# Editing a minibinder against a fungal hydroxymethylglutaryl-CoA lyase

The target is hydroxymethylglutaryl-CoA lyase from Rhizoctonia solani. All structures and outcomes here come from comparing computed predictions, and none is measured.

Target sequence: MNRLPDVRYPVLVPNMKGLDTLLDLLATTKLEPTAQPLTNEIAVFTAASDGFNKANTNATVKESLQRLAPVVQKALENNLRVRGYVSTVITCPYDGTTEPQRVREVTKELIQMGCYEVSLGDTVGTGTPESMKRMLNEVVKDTKVELLAAHVGFGGVGQLGI

Starting binder: SDERREEYLQTLRENIERAKELVARIEAGDEEARRELDELSDETFEIYLQAAVEFPDQPSLAEFSQLQYQFLVLSDPYYQ

Modelled complex:
């Protein structure tokens, strides 16, 4: 009858080195019975635009997804579920307006590589109900709405849990 | 304790400020600043994980994640 708290806030993992560091820590924490469980979930992130990904990860969208796929695979093999975050879903500060078809493709790829949910973020905050609806209508052509979440703003990373 | 939690937050904020200084040096052509930023990035991620282990409540994790993401935004754009 032990009711341990579920830790559901994902740990932000930027790359394979970050994942390996987390896995080592989780293995060590199991040996310290007074420590609370950290998490069974990670978050990975990419932008929907090449300009934003180059500014944040020195990679195109395609290269970013290629780098994330093995990270997601390894997390799943280690019993971590993965949430994907997509930034710049409406506007990119470098590339301008983001085409909804691009967001659809990135979201589909994250789900296919094994993310259980994708959070869509209007990084610049220029979205309107109309532009958000247009983007979402495109995304749901490939991805069930139940697998989608939304977040707003760039500097509000702690709000990614929407 | 709240004092330890604030120490983690302060360290993450200080590392963000150090990253800004290193980025400026990288932009000025200082190749050693790139190595220093890589080392700071590894250190900052370990601090973030340790903070998450010690303070696993959702408000604390949200704050640590916000600062870690700010660090990553600063540190990654200049790999060209």

The 80-residue binder engages the target mainly through its second and third helices. On helix 2, Phe45 and Leu49 lie against the target helix carrying Thr21, Asp42 forms a salt bridge with target Lys17, and Tyr48 hydrogen-bonds to the backbone of target Leu12. On helix 3, Leu61, Ala62 and Ser65 meet target Tyr9, while Tyr69 and Leu72 cover target Leu12 and Phe45.

Each trial edits the template, meaning the best design so far. Edits always refer to binder residues.

## Trial 1: Glu46Val + Ser65Met

What happens when a polar residue on each of these helices turns hydrophobic?

Result: The design is predicted to bind more weakly. In the template, Glu46 only grazes target Thr21 and Ser65 rests on target Tyr9. The edited binder has no reliable placement, so contacts cannot tell us which edit is responsible.

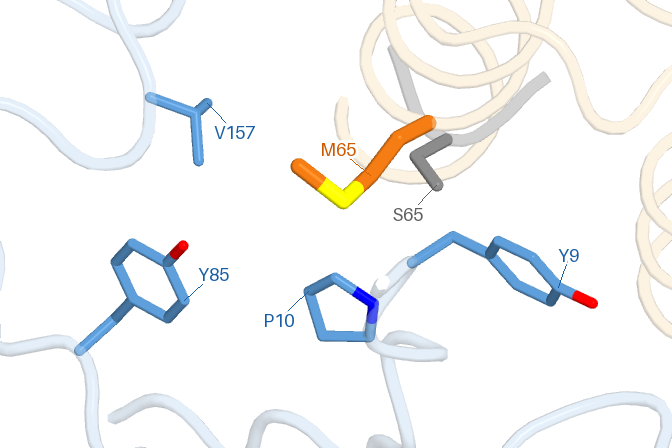
Ser65Met near target Tyr9 and Pro10, with the old side chain gray, the new one orange and target residues blue. In every panel, a dashed line is a polar contact in that particular model; only those that persist from model to model count as bonds in the text.

## Trial 2: Gln66Tyr + Tyr79Phe

How does the binder respond to a new ring on helix 3 and one less hydroxyl on its tail?

Result: Predicted binding is about the same. Gln66 brushes target Gly155, whereas Tyr66 lies against target Gln159 as the binder shifts. Residue 79 has no lasting contact in either form. The template stays.

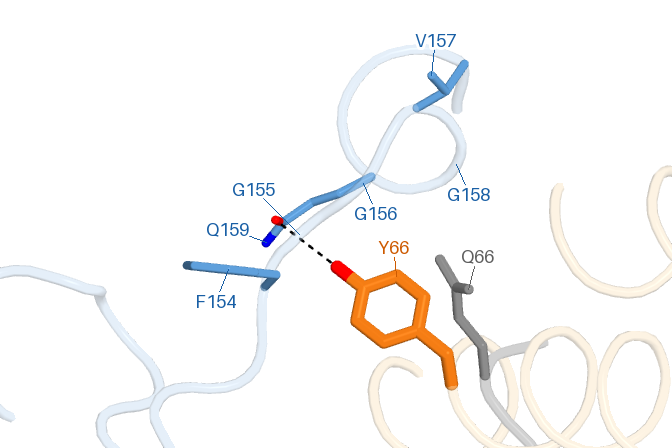
Gln66Tyr beside the target stretch from Phe154 to Gln159.

## Trial 3: Leu61Ile + Ala62Ile

Do neighboring isoleucines suit the early part of helix 3?

Result: The pair is computed to be roughly neutral and is not kept. Ile61 meets target Tyr9 as leucine does, but residue 62 leaves that ring and only skims target Gly155. The binder moves and Ser65 gains target Phe154, so gains and losses may cancel.

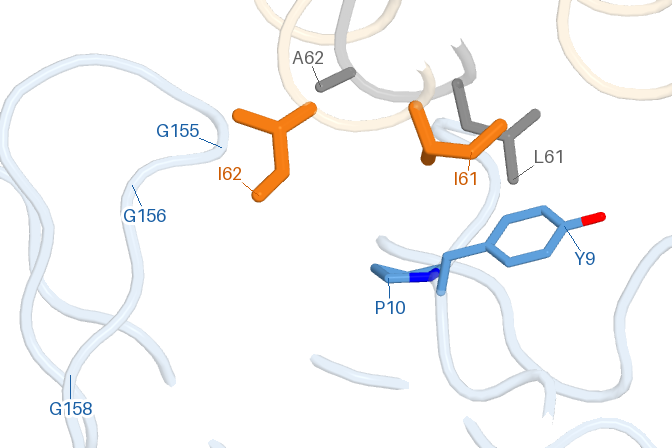
Leu61Ile and Ala62Ile near target Tyr9, Pro10 and Gly155.

## Trial 4: Phe45Tyr + Pro59Ala

What follows from adding a hydroxyl on helix 2 and removing a proline from helix 3?

Result: This design is predicted to bind much more tightly and becomes the template. Tyr45 keeps phenylalanine's packing on target Pro14, Gly18 and Thr21 and adds a hydrogen bond to the backbone of target Leu12. The binder shifts, and Tyr48 now packs against that leucine too.

Loops often leave backbone groups free to pair, which makes the new bond a plausible cause. Residue 59 makes no steady contact before or after, but alanine could help by changing the helix.

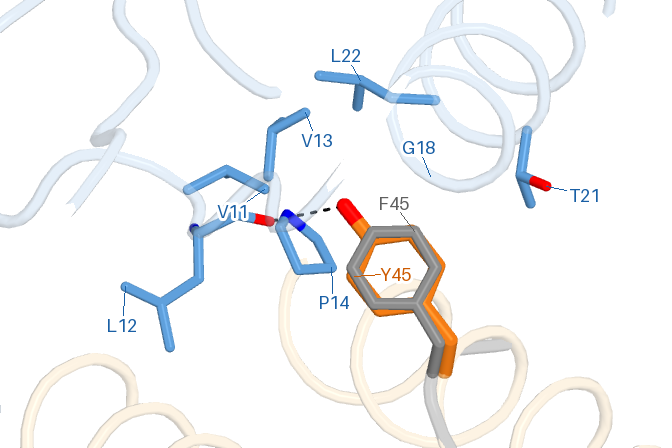
Phe45Tyr among target Leu12, Pro14, Gly18 and Thr21.

## Trial 5: Leu49Ile + Leu72Asn

How does the design fare with one leucine reshaped on helix 2 and another made polar on helix 3?

Result: The combination is computed to be strongly unfavorable. Ile49 holds target Leu22 and Leu25 but loses Thr21, perhaps because isoleucine branches closer to the backbone. Leu72 packs on target Pro14 and Phe45, while Asn72 merely grazes Leu12, Pro14 and Asn56. Either loss could matter.

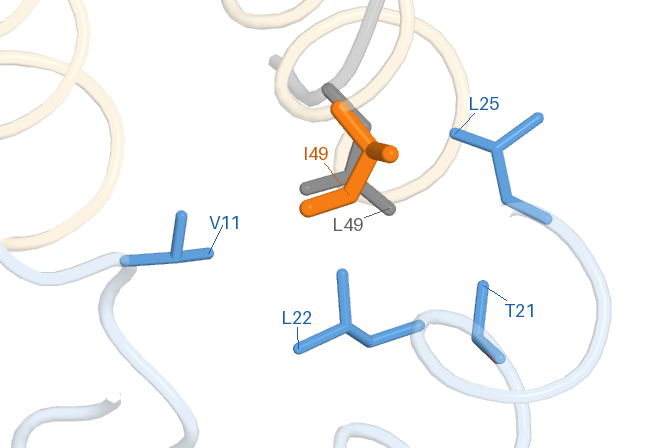
Leu49Ile facing target Thr21, Leu22 and Leu25.

## Trial 6: Ser65Leu

What does a larger, hydrophobic side chain do midway along helix 3?

Result: Binding is predicted to be much weaker. Serine and leucine both contact target Phe154, and Asp76 even gains target Asn56, so the contacts do not explain the drop. Leucine may be too bulky where the helix approaches the target, as methionine may be in trial 1.

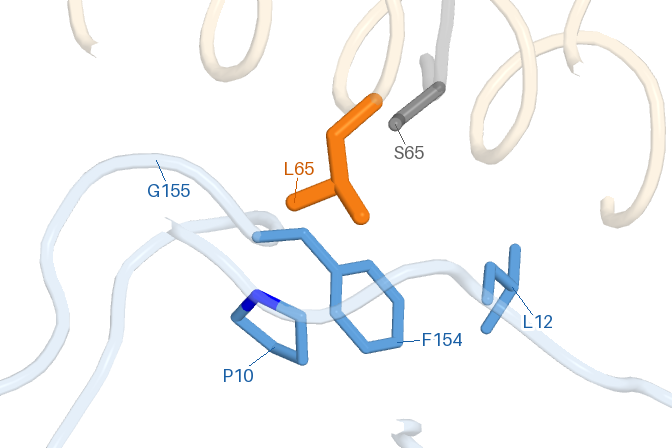
Ser65Leu near target Pro10, Leu12 and Phe154.

## Trial 7: Tyr48Trp

Can tryptophan stand in for this tyrosine on helix 2?

Result: The edit is computed to be highly unfavorable. Tyr48 packs on target Val11 and Leu12 and hydrogen-bonds to the Leu12 backbone. With tryptophan, the binder finds no dependable position. The larger ring system probably cannot reproduce tyrosine's fit and hydroxyl placement.

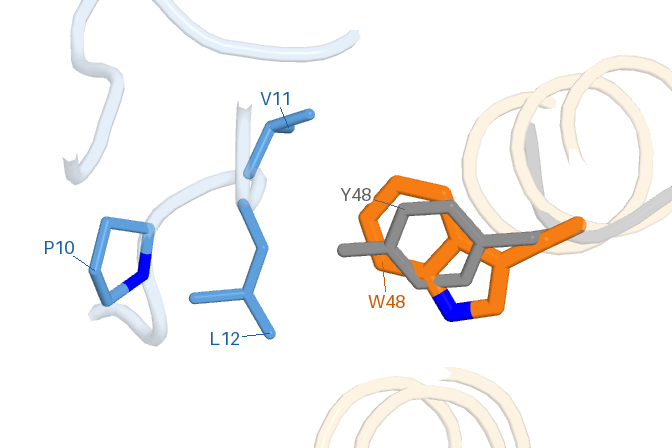
Tyr48Trp beside target Pro10, Val11 and Leu12.

## Trial 8: Asp42Ala + Tyr69Arg

What if helix 2 loses a negative charge and helix 3 gains a positive one?

Result: Weaker binding is predicted. Ala42 gives up the salt bridge to target Lys17. Tyr69 spans target Leu12, Phe45, Phe154 and Gly155, of which Arg69 retains only Phe45, suggesting that a charged chain covers this nonpolar patch poorly. Binder Tyr79 picks up Lys17, while Pro77 loses target Asn56. The edits' separate effects are unknown.

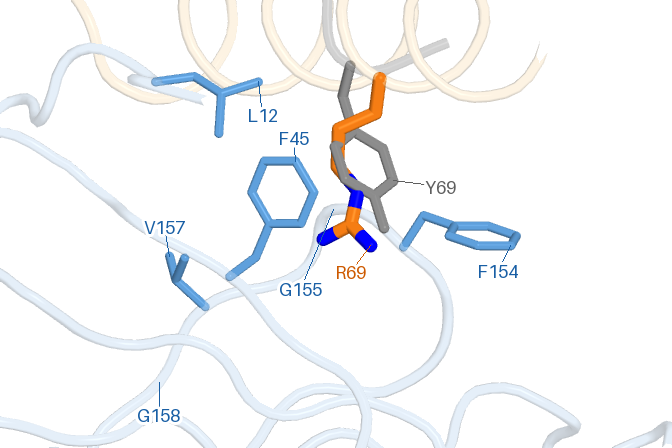
Tyr69Arg near target Leu12, Phe45 and Phe154.

## Trial 9: Ser65Pro + Gln70Lys

How does helix 3 take a proline and a lysine?

Result: The design is predicted to bind more weakly. Residue 65 trades target Phe154 for Leu160, the binder shifts, and Pro77 leaves target Asn56. Neither Gln70 nor Lys70 holds a steady contact. Proline lacks the backbone hydrogen that helices rely on, so distortion is a plausible explanation.

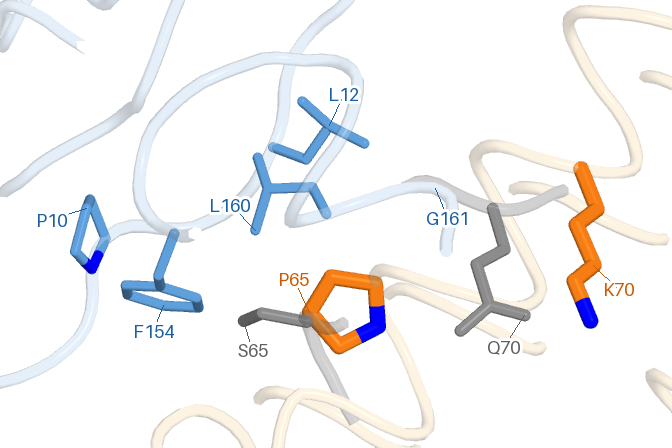
Ser65Pro and Gln70Lys, with target Leu12, Phe154 and Leu160.

## Trial 10: Tyr45Phe + Gln58Arg

What comes of restoring phenylalanine on helix 2 while placing arginine early in helix 3?

Result: Together these edits are computed to be unfavorable. Binder Phe45 preserves the ring's packing but loses the hydrogen bond to target Leu12. Gln58 touches target Arg8 and bonds to the Tyr9 backbone, whereas Arg58 only packs against Tyr9. Each edit thus removes a backbone hydrogen bond, and the outcome agrees with trial 4 without isolating the hydroxyl.

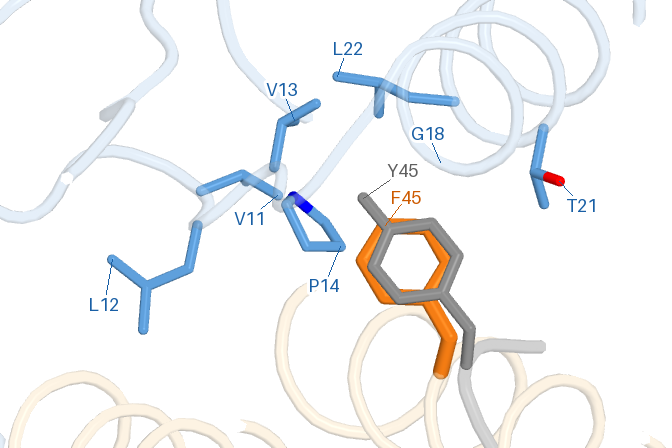
Tyr45Phe near target Leu12, Pro14 and Thr21.

## Trial 11: Leu61Trp + Leu72Arg

Do tryptophan and arginine suit these two leucine positions on helix 3?

Result: The binder is predicted to hold more weakly. Leu61 only brushes target Tyr9, while Trp61 packs on Tyr9 and Pro10 and bonds to the Pro10 backbone. Arg72 keeps target Pro14 but loses Phe45, and the binder moves. A charge beside that nonpolar surface may cost more than tryptophan gains, or the shift itself may be costly.

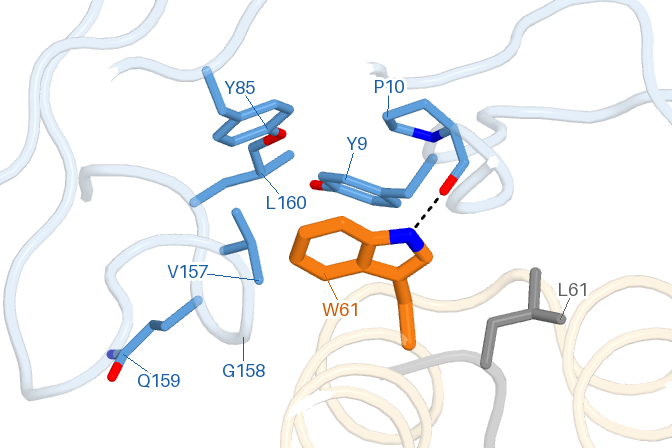
Leu61Trp beside target Tyr9 and Pro10.

## Trial 12: Tyr69Ile

What happens when this ring on helix 3 becomes a branched hydrocarbon?

Result: The change is computed to be unfavorable. Ile69 keeps target Leu12 and reaches Leu160, but loses Phe45, Phe154 and Gly155. The binder shifts, bringing its Pro56 against target Gln36. Together with trial 8, this suggests that tyrosine's broad, flat ring matters beyond simple hydrophobicity.

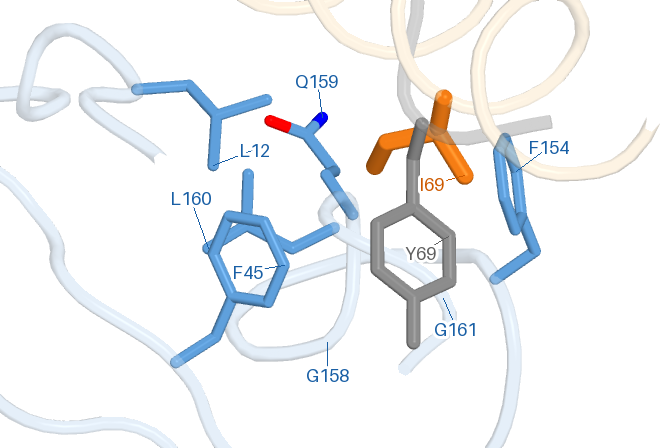
Tyr69Ile near target Leu12, Phe45, Phe154 and Leu160.

## Trial 13: Leu72Ser + Val73Met

What if one side chain late in helix 3 shrinks while its neighbor lengthens?

Result: The design is predicted to bind more tightly, and both edits enter the template. Ser72 only skims target Pro14 and Phe45, where leucine packs, but Met73 adds Phe45 to valine's contact with target Asn56. Binder Asp42 also gains packing on target Lys17, and Tyr79 on target Asn15.

Serine may leave room for methionine to take over the aromatic contact. Evidently, position 72 need not be leucine in this setting.

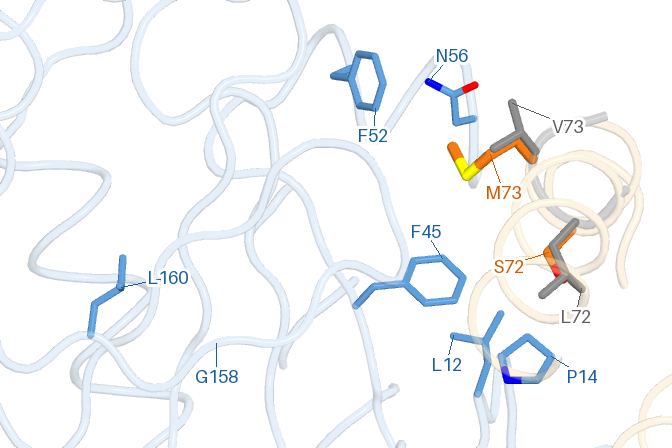
Leu72Ser and Val73Met near target Pro14, Phe45 and Asn56.

## Trial 14: Asp76Met

How does exchanging an acid for a flexible nonpolar chain affect the end of helix 3?

Result: The edit is computed to be favorable and is carried forward. Asp76 contacts just target Thr57, while Met76 also reaches Pro14 and Phe45, the surface once covered by Leu72. Binder Tyr69 gains target Leu12, although Tyr79 lets go of Asn15. Methionine probably helps by covering this hydrophobic patch without burying a charge.

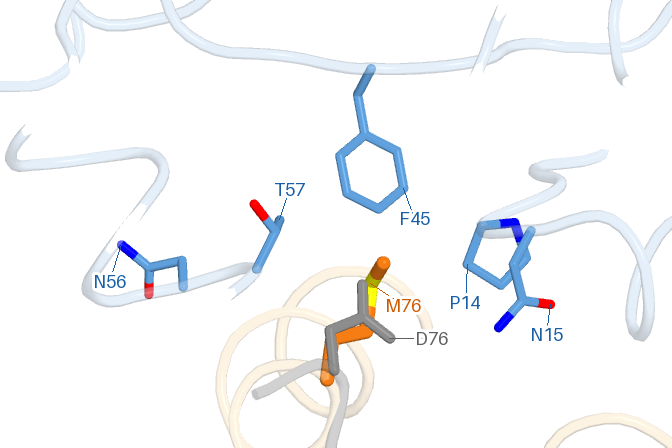
Asp76Met among target Pro14, Phe45 and Thr57.

## Trial 15: Gln58Arg + Leu61Met

What do two long, flexible side chains do early in helix 3?

Result: Tighter binding is predicted, and the pair is kept. Both positions pack on target Tyr9 before and after, so the contacts leave the gain unexplained. Arginine's presence here makes the lost hydroxyl the likelier problem in trial 10, although the templates differ.

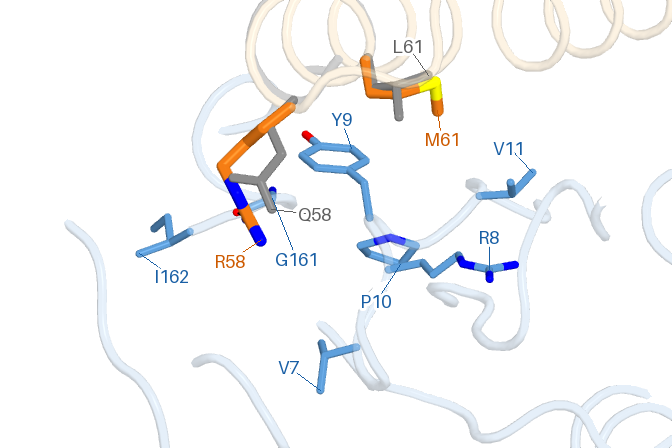
Gln58Arg and Leu61Met near target Arg8, Tyr9 and Pro10.

## The resulting design

The best design overall comes from trial 15 and carries Phe45Tyr + Gln58Arg + Pro59Ala + Leu61Met + Leu72Ser + Val73Met + Asp76Met. It is predicted to bind much more tightly than the start, with a confidently modelled interface.

Final binder: SDERREEYLQTLRENIERAKELVARIEAGDEEARRELDELSDETYEIYLQAAVEFPDRASMAEFSQLQYQFSMLSMPYYQ

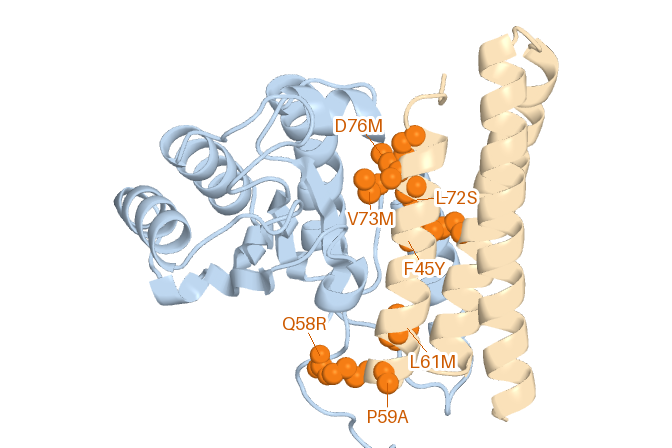
The whole final complex, with the target pale blue, the binder pale orange and side chains that differ from the start as orange spheres.

## What this target wants from a binder

On helix 2, the predictions favor tyrosines at binder positions 45 and 48, which combine ring packing with hydrogen bonds to the target Leu12 backbone. Leu49 against the target helix and Asp42 opposite target Lys17 appear worth retaining, though each is changed only within a pair.

On helix 3, they favor small Ser65, aromatic Tyr69 over target Leu12 and Phe45, and Arg58 with Met61 against target Tyr9. Beside a small Ser72, flexible nonpolar side chains suit the far end, with Met73 finally resting on target Phe52 and Asn56, and Met76 on Pro14, Phe45 and Thr57.

The predictions argue against tryptophan at binder position 48, leucine at 65 and isoleucine at 69. Less certainly, because the evidence comes from paired edits, they also disfavor methionine or proline at 65, arginine at 69, and asparagine or arginine at 72.